# Mutating a nanobody against a DUF2093 protein

The nanobody covers a mixed surface on its target, a DUF2093 domain-containing protein from Hyphomicrobiales: a helix bearing nonpolar and acidic side chains, and nearby loops offering aromatic rings and an arginine.

Target sequence: MMNRFEGSSSREAKIRYLDGDFQVVLAGSHVICAVTGKPVPVDELRYWSVARQEAYVDAAASLEADRRAGVLPGQQP

Starting nanobody: EVQLVESGGGLVQPGGSLRLSCAASGFTINSNIWIGWVRRAPGKGEELVAYIEGRDGSTDYADSVKGRFTISADISKNTAYLQMNSLRVEDTAVYYCAKDEIGGSSSSRHWGQGTLVTVSS

Computed backbone of the complex, before any changes:
């Protein structure tokens, strides 16, 4: 009996992030949240940074990424 | 210009309730944004306690407030609300209304000036 492990459904996508949009460079099922390491299905992808070319699982992860980068309101170098 | 104006903070005893309001202008709260509440307590980092995604109205909460706080929006008034029930001393913080563009807009994150909530005997 042959077992096969297949498909773009388990493959990480490569995405170029744009302001208000994104371009799929390499097809795949998900990207990895830069903050949490959790997979984000491409069809649920709503949060990213153009400047850092990063994706985030939710609004809280996006906020944490900004905090880490020092760009939240009221943060100063 | 985007503006977020908070109101409703104050002093309350543990177990009490407050309702915060955030009147938004310069954008519509049912657009491709999230609007919500970030709190900042002395000596602690920032916590996103609740938010609404404007396109579909979906909400989410931090575990620390789930079941006690309820976020809502009135699109006709372009205003978001945070109902805070069963308040605890650890909820003491400055609460900022915050919004950001969904999808990585280049100049989008705004916070209001904040409203102080103090929970104390």
């Amino acid at each position: 009996m042959m077992n096969r492990f297949e498909g773009s459904s388990s493959r990480e996508a490569k995405i170029r992030y744009l302001d208000g949009d994104f371009q799929v460079v390499l097809a795949g099922s998900h990207v990895i949240c830069a903050v949490t390491g959790k997979p984000v299905p491409v069809d649920e992808l709503r949060y990213w940074s153009v400047a850092r070319q990063e994706a985030y699982v939710d609004a809280a992860a996006s906020l944490e990424a900004d905090r880490r980068a020092g760009v939240l309101p009221g943060q100063q170098p | 210009e985007v503006q977020l104006v908070e109101s409703g903070g104050g002093l309350v005893q543990p177990g009490g309730s407050l309702r915060l309001s955030c009147a938004a202008s310069g954008f519509t709260i049912n657009s491709n944004i999230w609007i919500g509440w970030v709190r900042r307590a002395p000596g602690k980092g920032e916590e996103l306690v609740a938010y609404i995604e404007g396109r579909d109205g979906s909400t989410d909460y931090a575990d620390s407030v789930k079941g006690r706080f309820t976020i809502s929006a009135d699109i006709s008034k372009n205003t978001a609300y945070l109902q805070m029930n069963s308040l605890r001393v650890e909820d003491t913080a400055v609460y900022y209304c915050a919004k950001d563009e969904i999808g990585g807009s280049s100049s989008s994150r705004h916070w209001g000036q904040g409203t102080l909530v103090t929970v104390s005997s």

Every structure and effect described here comes from computational prediction of the interface, and none from measurement. Numbering runs sequentially along each chain, with no antibody scheme. Each round mutates the incumbent, the best binder so far.

## Round 1: Asp56Tyr

Asp56, in CDR2, only grazes target Arg46. Does Asp56Tyr leave binding intact?

Result: Yes, and predicted binding improves, so the mutation is kept. Tyr56 lies against target Arg46, probably giving its long side chain a broader surface to rest on.

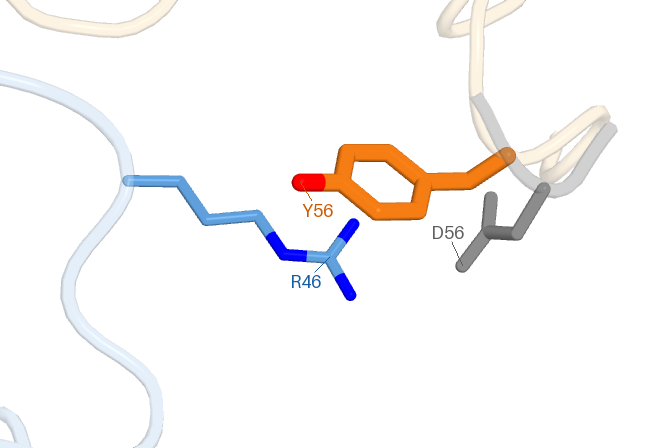
Asp56Tyr beside target Arg46, with the old side chain gray, the new one orange and target residues blue. Dashes in these pictures mark polar contacts in a single prediction; the discussion ignores those that don't recur across predictions.

## Round 2: Arg109Leu

Arg109, in CDR3, forms a salt bridge with target Asp66 and touches target Leu63, Leu72 and Pro73. In which direction does Arg109Leu push binding?

Result: Predicted binding stays about level, and the incumbent stands. Leucine gives up target Asp66 but keeps the nonpolar partners, suggesting that the charge is dispensable.

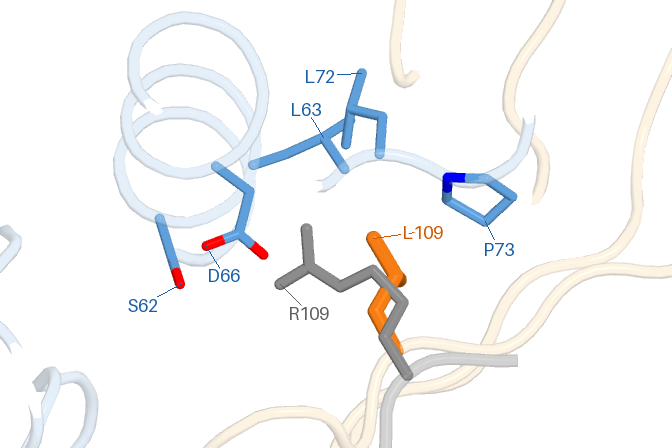
Arg109Leu among target Leu63, Asp66, Leu72 and Pro73.

## Round 3: Tyr56Asp + Gly103Arg

Tyr56 rests on target Arg46, while the backbone of CDR3's Gly103 hydrogen-bonds to target Gly20, Arg46 and Trp48. Would the Tyr56Asp + Gly103Arg variant bind less well than the incumbent?

Result: Yes, it is predicted to bind less well. Asp56 makes a salt bridge with target Arg46, and Arg103 contacts target Gly20 and Trp48, losing the hydrogen bond to the latter. Undoing the earlier gain may explain the decline, though neither mutation is isolated here.

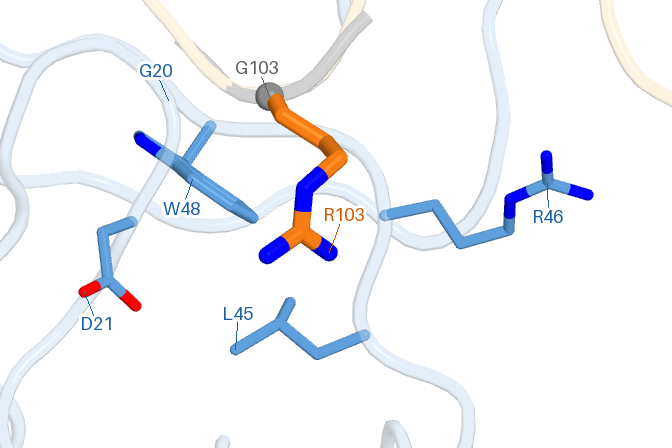
Gly103Arg near target Gly20, Asp21, Arg46 and Trp48.

## Round 4: Ile102Val + Gly103Arg

Ile102 sits against target Arg46 and Tyr47, next to the backbone bonds of binder Gly103. With Ile102Val + Gly103Arg, would the complex be more or less stable?

Result: Less stable, as modelled. Val102 keeps both partners. Arg103 gains a salt bridge with target Asp21 but loses the backbone bonds to target Arg46 and Trp48. Arginine here features in both weaker variants, hinting at a poor fit without proving it.

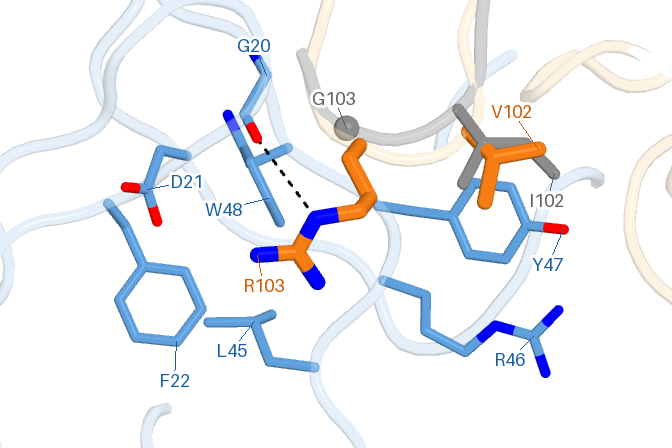
Ile102Val + Gly103Arg with target Gly20, Asp21, Arg46, Tyr47 and Trp48.

## Round 5: Gly103Phe + Arg109Tyr

Gly103 holds the target through backbone alone, and Arg109 pairs with target Asp66. Does Gly103Phe + Arg109Tyr reduce affinity?

Result: No, predicted affinity rises, and both mutations carry forward. Phe103 keeps the backbone bonds to target Gly20 and Arg46 and leans on target Arg46 and Trp48. Tyr109 hydrogen-bonds to target Asp66 while covering target Leu63, Leu72 and Pro73. Elsewhere, binder Trp34 reaches target Leu63, and binder Tyr51 bonds to the backbone of target Ala59. The new rings plausibly bury more surface, but the credit cannot be divided.

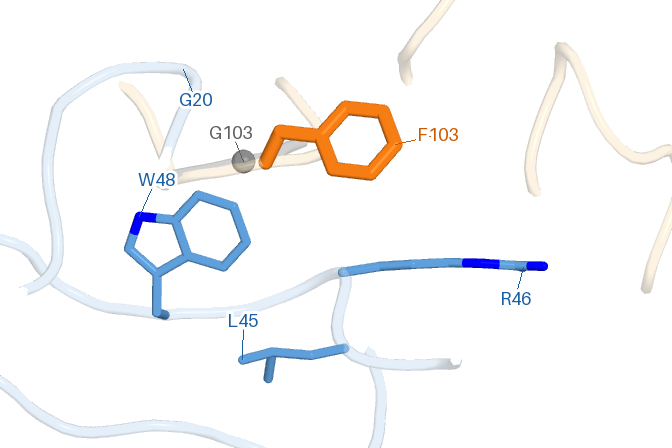
Gly103Phe beside target Gly20, Arg46 and Trp48.

## Round 6: Tyr51His + Tyr109Asn

Tyr51, in CDR2, touches and hydrogen-bonds to target Ala59, and Tyr109 spans target Leu63, Asp66, Leu72 and Pro73. Does binding survive Tyr51His + Tyr109Asn intact?

Result: No, predicted binding is severely impaired. The variant cannot be placed reliably on the target, so its contacts are unknown. Smaller, more polar side chains at both sites may leave too little packing against the helix.

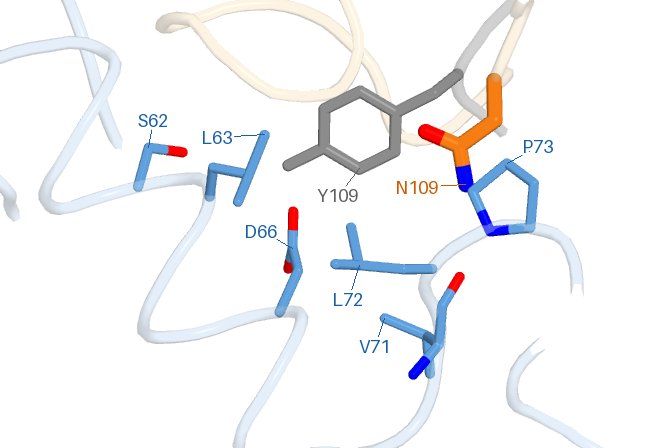
Tyr109Asn, overlaid on the earlier design's pose, near target Leu63, Asp66, Leu72 and Pro73.

## Round 7: Trp34Val + Phe103Gly

Trp34, in CDR1, contacts target Tyr47, Ala59 and Leu63, while Phe103 lies on target Arg46 and Trp48. Which way does Trp34Val + Phe103Gly move binding?

Result: Steeply downward in the prediction, with no trustworthy bound arrangement. Earlier designs dock with Gly103, so suspicion falls on losing the tryptophan, although both missing rings may contribute.

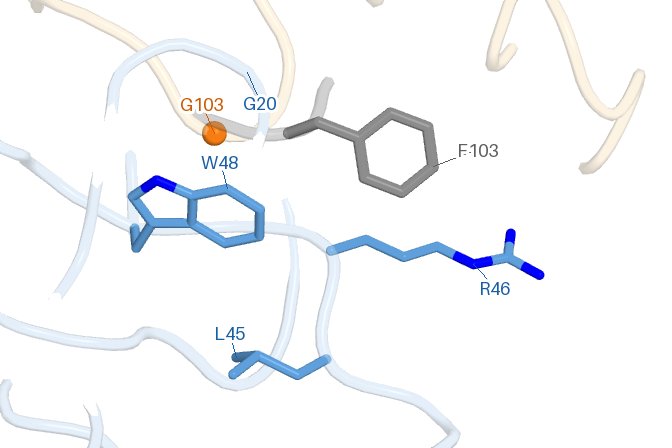
Phe103Gly with target Gly20, Arg46 and Trp48.

## Round 8: Trp34Val + Ile102Val

Trp34 and Ile102 both press against target Tyr47. Would the Trp34Val + Ile102Val variant bind less well than the incumbent?

Result: Yes, it is expected to bind far less well, and again no dependable pose emerges. Shrinking both side chains probably strips away the nonpolar cover around that target ring.

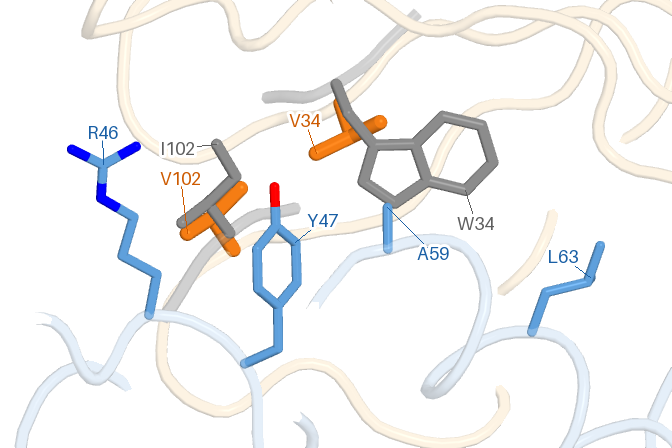
Trp34Val + Ile102Val near target Arg46, Tyr47, Ala59 and Leu63.

## Round 9: Trp34Leu + Tyr56Gln

Trp34 reaches from target Tyr47 to the helix, and Tyr56 covers target Arg46. If Trp34Leu + Tyr56Gln goes in, is the complex more or less stable?

Result: The modelled complex is less stable. Leu34 retains target Tyr47 and Ala59 but misses target Leu63, Gln56 finds no lasting partner, and binder Tyr51 loses its hydrogen bond. Leucine may replace tryptophan better than valine does, but the accompanying mutations differ.

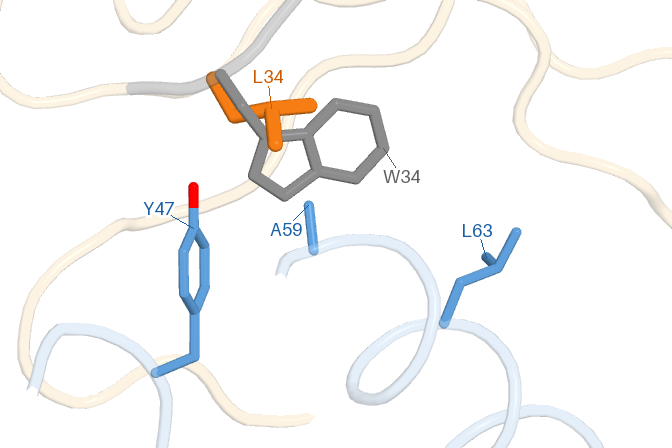
Trp34Leu facing target Tyr47, Ala59 and Leu63.

## Round 10: Tyr51Val

Tyr51 rests on target Ala59 and bonds to its backbone. Does Tyr51Val lower affinity?

Result: Yes, computed affinity drops sharply. Val51 hardly reaches target Ala59, and binder Glu53 stops packing against target Arg46 and Tyr47. In this incumbent, the tyrosine seems to support neighbouring contacts as well as its own.

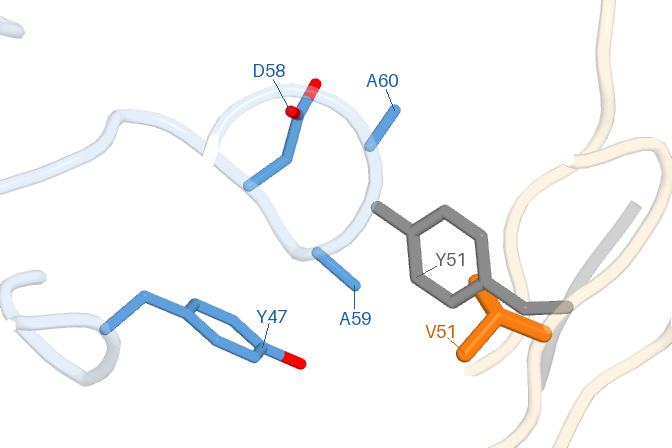
Tyr51Val near target Tyr47, Asp58, Ala59 and Ala60.

## Round 11: Asp100Gly + Glu101Pro

In CDR3, Asp100 sits near the likewise negative target Asp66, and Glu101 has no consistent target contact. Does Asp100Gly + Glu101Pro leave binding intact?

Result: Yes, and it improves predicted binding, giving a new incumbent. Gly100 has no steady partner, and Pro101 just brushes target Tyr47. Binder Glu46 gains a salt bridge with target Arg67, and binder Trp111 meets target Leu63 as binder Trp34 leaves it. Relief of charge repulsion is a plausible cause, as is a reshaped loop.

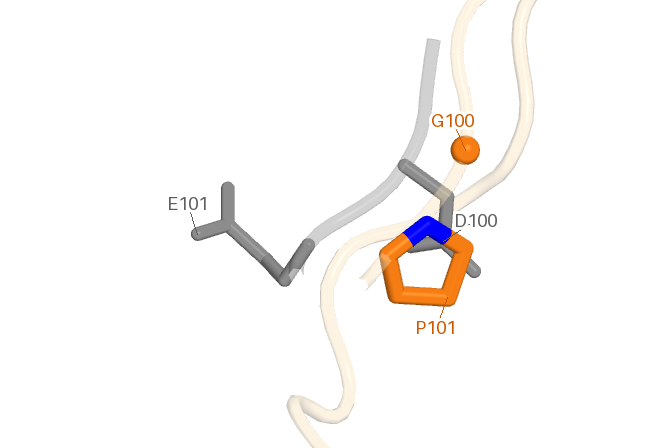
Asp100Gly + Glu101Pro, with no target residue near enough to draw.

## Round 12: Phe103Tyr

Phe103 nestles against target Gly20, Arg46 and Trp48. In which direction does Phe103Tyr push binding?

Result: Neither way appreciably, by prediction, so phenylalanine stays. Tyrosine keeps the same packing and backbone bonds, and its hydroxyl appears to add little.

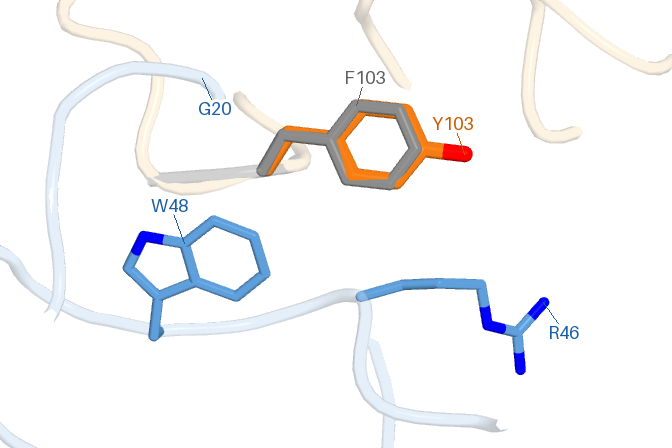
Phe103Tyr beside target Gly20, Arg46 and Trp48.

## Round 13: Pro101Ile + Ile102Trp

Pro101 skims target Tyr47, while Ile102 packs against it. Would the Pro101Ile + Ile102Trp variant bind less well than the incumbent?

Result: Yes, predicted binding weakens. Ile101 remains marginal, while Trp102 touches target Arg46 and Tyr47 and hydrogen-bonds to the latter. Among other shifts, the salt bridge to target Arg67 and the hydrogen bond to target Ala59 disappear. Extra bulk, or loss of proline's rigidity, may alter how the binder sits.

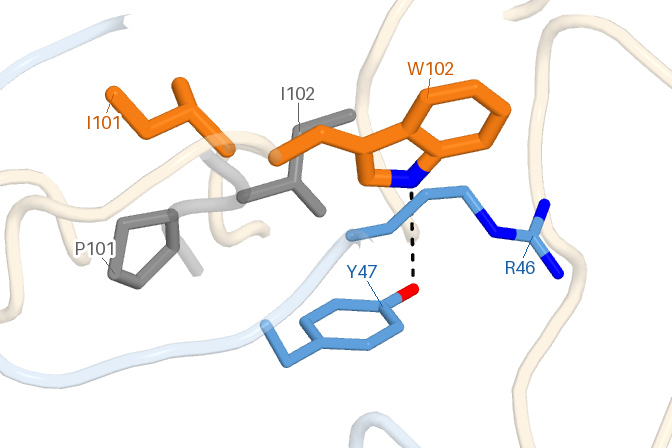
Pro101Ile + Ile102Trp with target Arg46 and Tyr47.

## Round 14: Ile102Val

Ile102 lies against target Tyr47. With Ile102Val alone, would the complex be more or less stable?

Result: About equally stable, as computed, and isoleucine is retained. Valine contacts target Arg46 and Tyr47, so a smaller branched side chain seems sufficient. This points toward Gly103Arg and Trp34Val as the liabilities in rounds 4 and 8, though those incumbents differ.

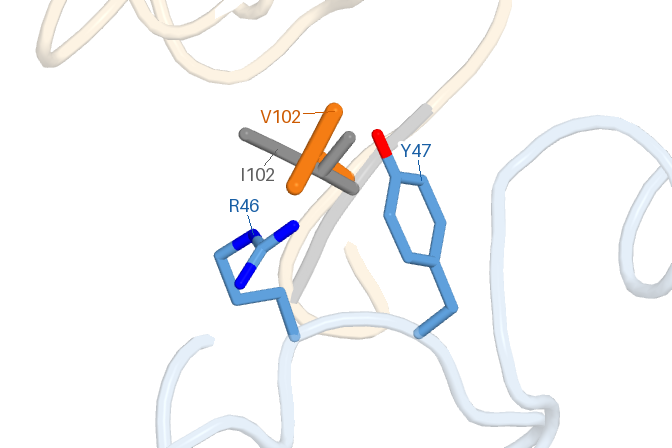
Ile102Val next to target Arg46 and Tyr47.

## Round 15: Tyr51Val

Tyr51 still touches and hydrogen-bonds to target Ala59, now in a binder carrying Gly100 and Pro101. Does Tyr51Val reduce affinity here?

Result: No, predicted affinity seems steady, and the incumbent remains. Val51 now packs against target Ala59, although binder Glu53 loses target Tyr47 and binder Tyr56 loses target Arg46. The contacts do not fully explain the contrast with round 10, but the altered CDR3 apparently makes the tyrosine less necessary.

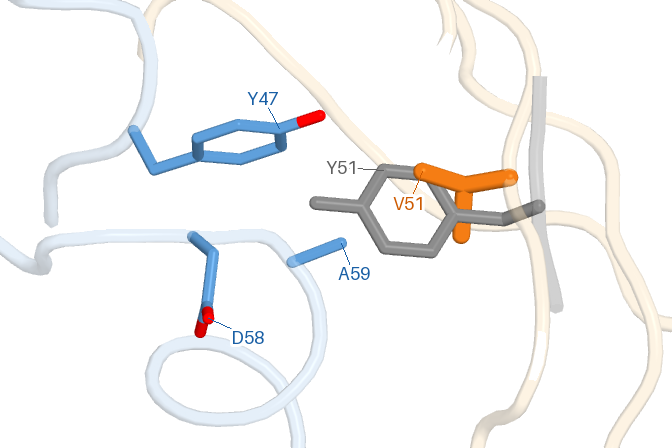
Tyr51Val with target Tyr47, Asp58 and Ala59.

## Round 16: Glu53Trp

Glu53, in CDR2, forms a salt bridge with target Arg46 and a hydrogen bond with target Tyr47. Does Glu53Trp leave binding intact?

Result: No, it impairs modelled binding. Trp53 lies on target Arg46 but makes neither polar bond, while binder Trp34 loses target Tyr47 and binder Tyr56 loses target Arg46. A carboxylate probably suits this spot better than a bulky ring.

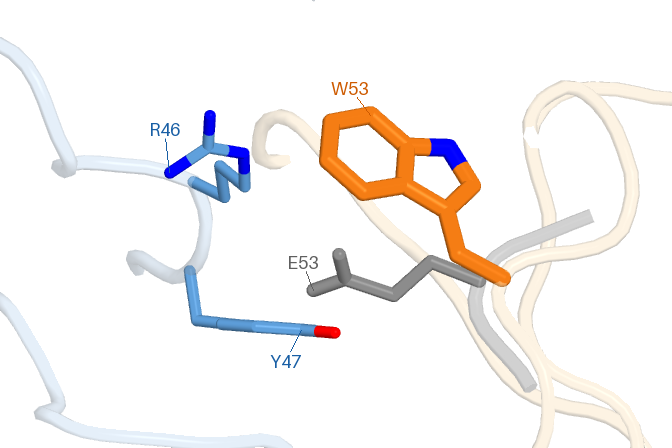
Glu53Trp beside target Arg46 and Tyr47.

## What does this target want from a binder?

The best design carries Asp56Tyr + Asp100Gly + Glu101Pro + Gly103Phe + Arg109Tyr. It is predicted to bind far better than the start, with moderate confidence in its interface.

Final nanobody: EVQLVESGGGLVQPGGSLRLSCAASGFTINSNIWIGWVRRAPGKGEELVAYIEGRYGSTDYADSVKGRFTISADISKNTAYLQMNSLRVEDTAVYYCAKGPIFGSSSSYHWGQGTLVTVSS

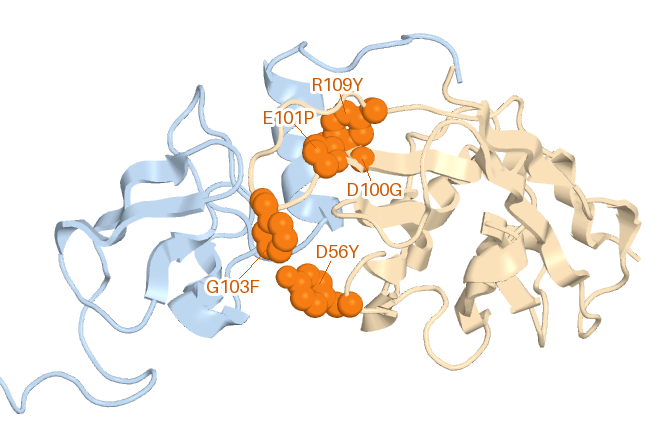
The final complex, with the target pale blue, the binder pale orange and the changed side chains as orange spheres.

Around target Arg46, Tyr47 and Trp48, the predictions favor aromatic packing alongside a well-placed acid: binder Trp34, Tyr56 and Glu53, isoleucine or valine at 102, and phenylalanine or tyrosine at 103, its backbone bonded to target Gly20 and Arg46.

Along the target helix, they favor a side chain at binder position 109 that covers target Leu63 and nearby Leu72 and Pro73, with tyrosine also bonding to target Asp66. Binder Gly100 and Pro101 together are preferred to the original acids. Tyrosine is the safer choice at binder position 51, since valine is tolerated only with that pair in place.

The predictions argue against replacing binder Glu53 with tryptophan. On the evidence of paired mutations, they also discourage shrinking binder Trp34, placing arginine at 103, and combining His51 with Asn109 or Ile101 with Trp102.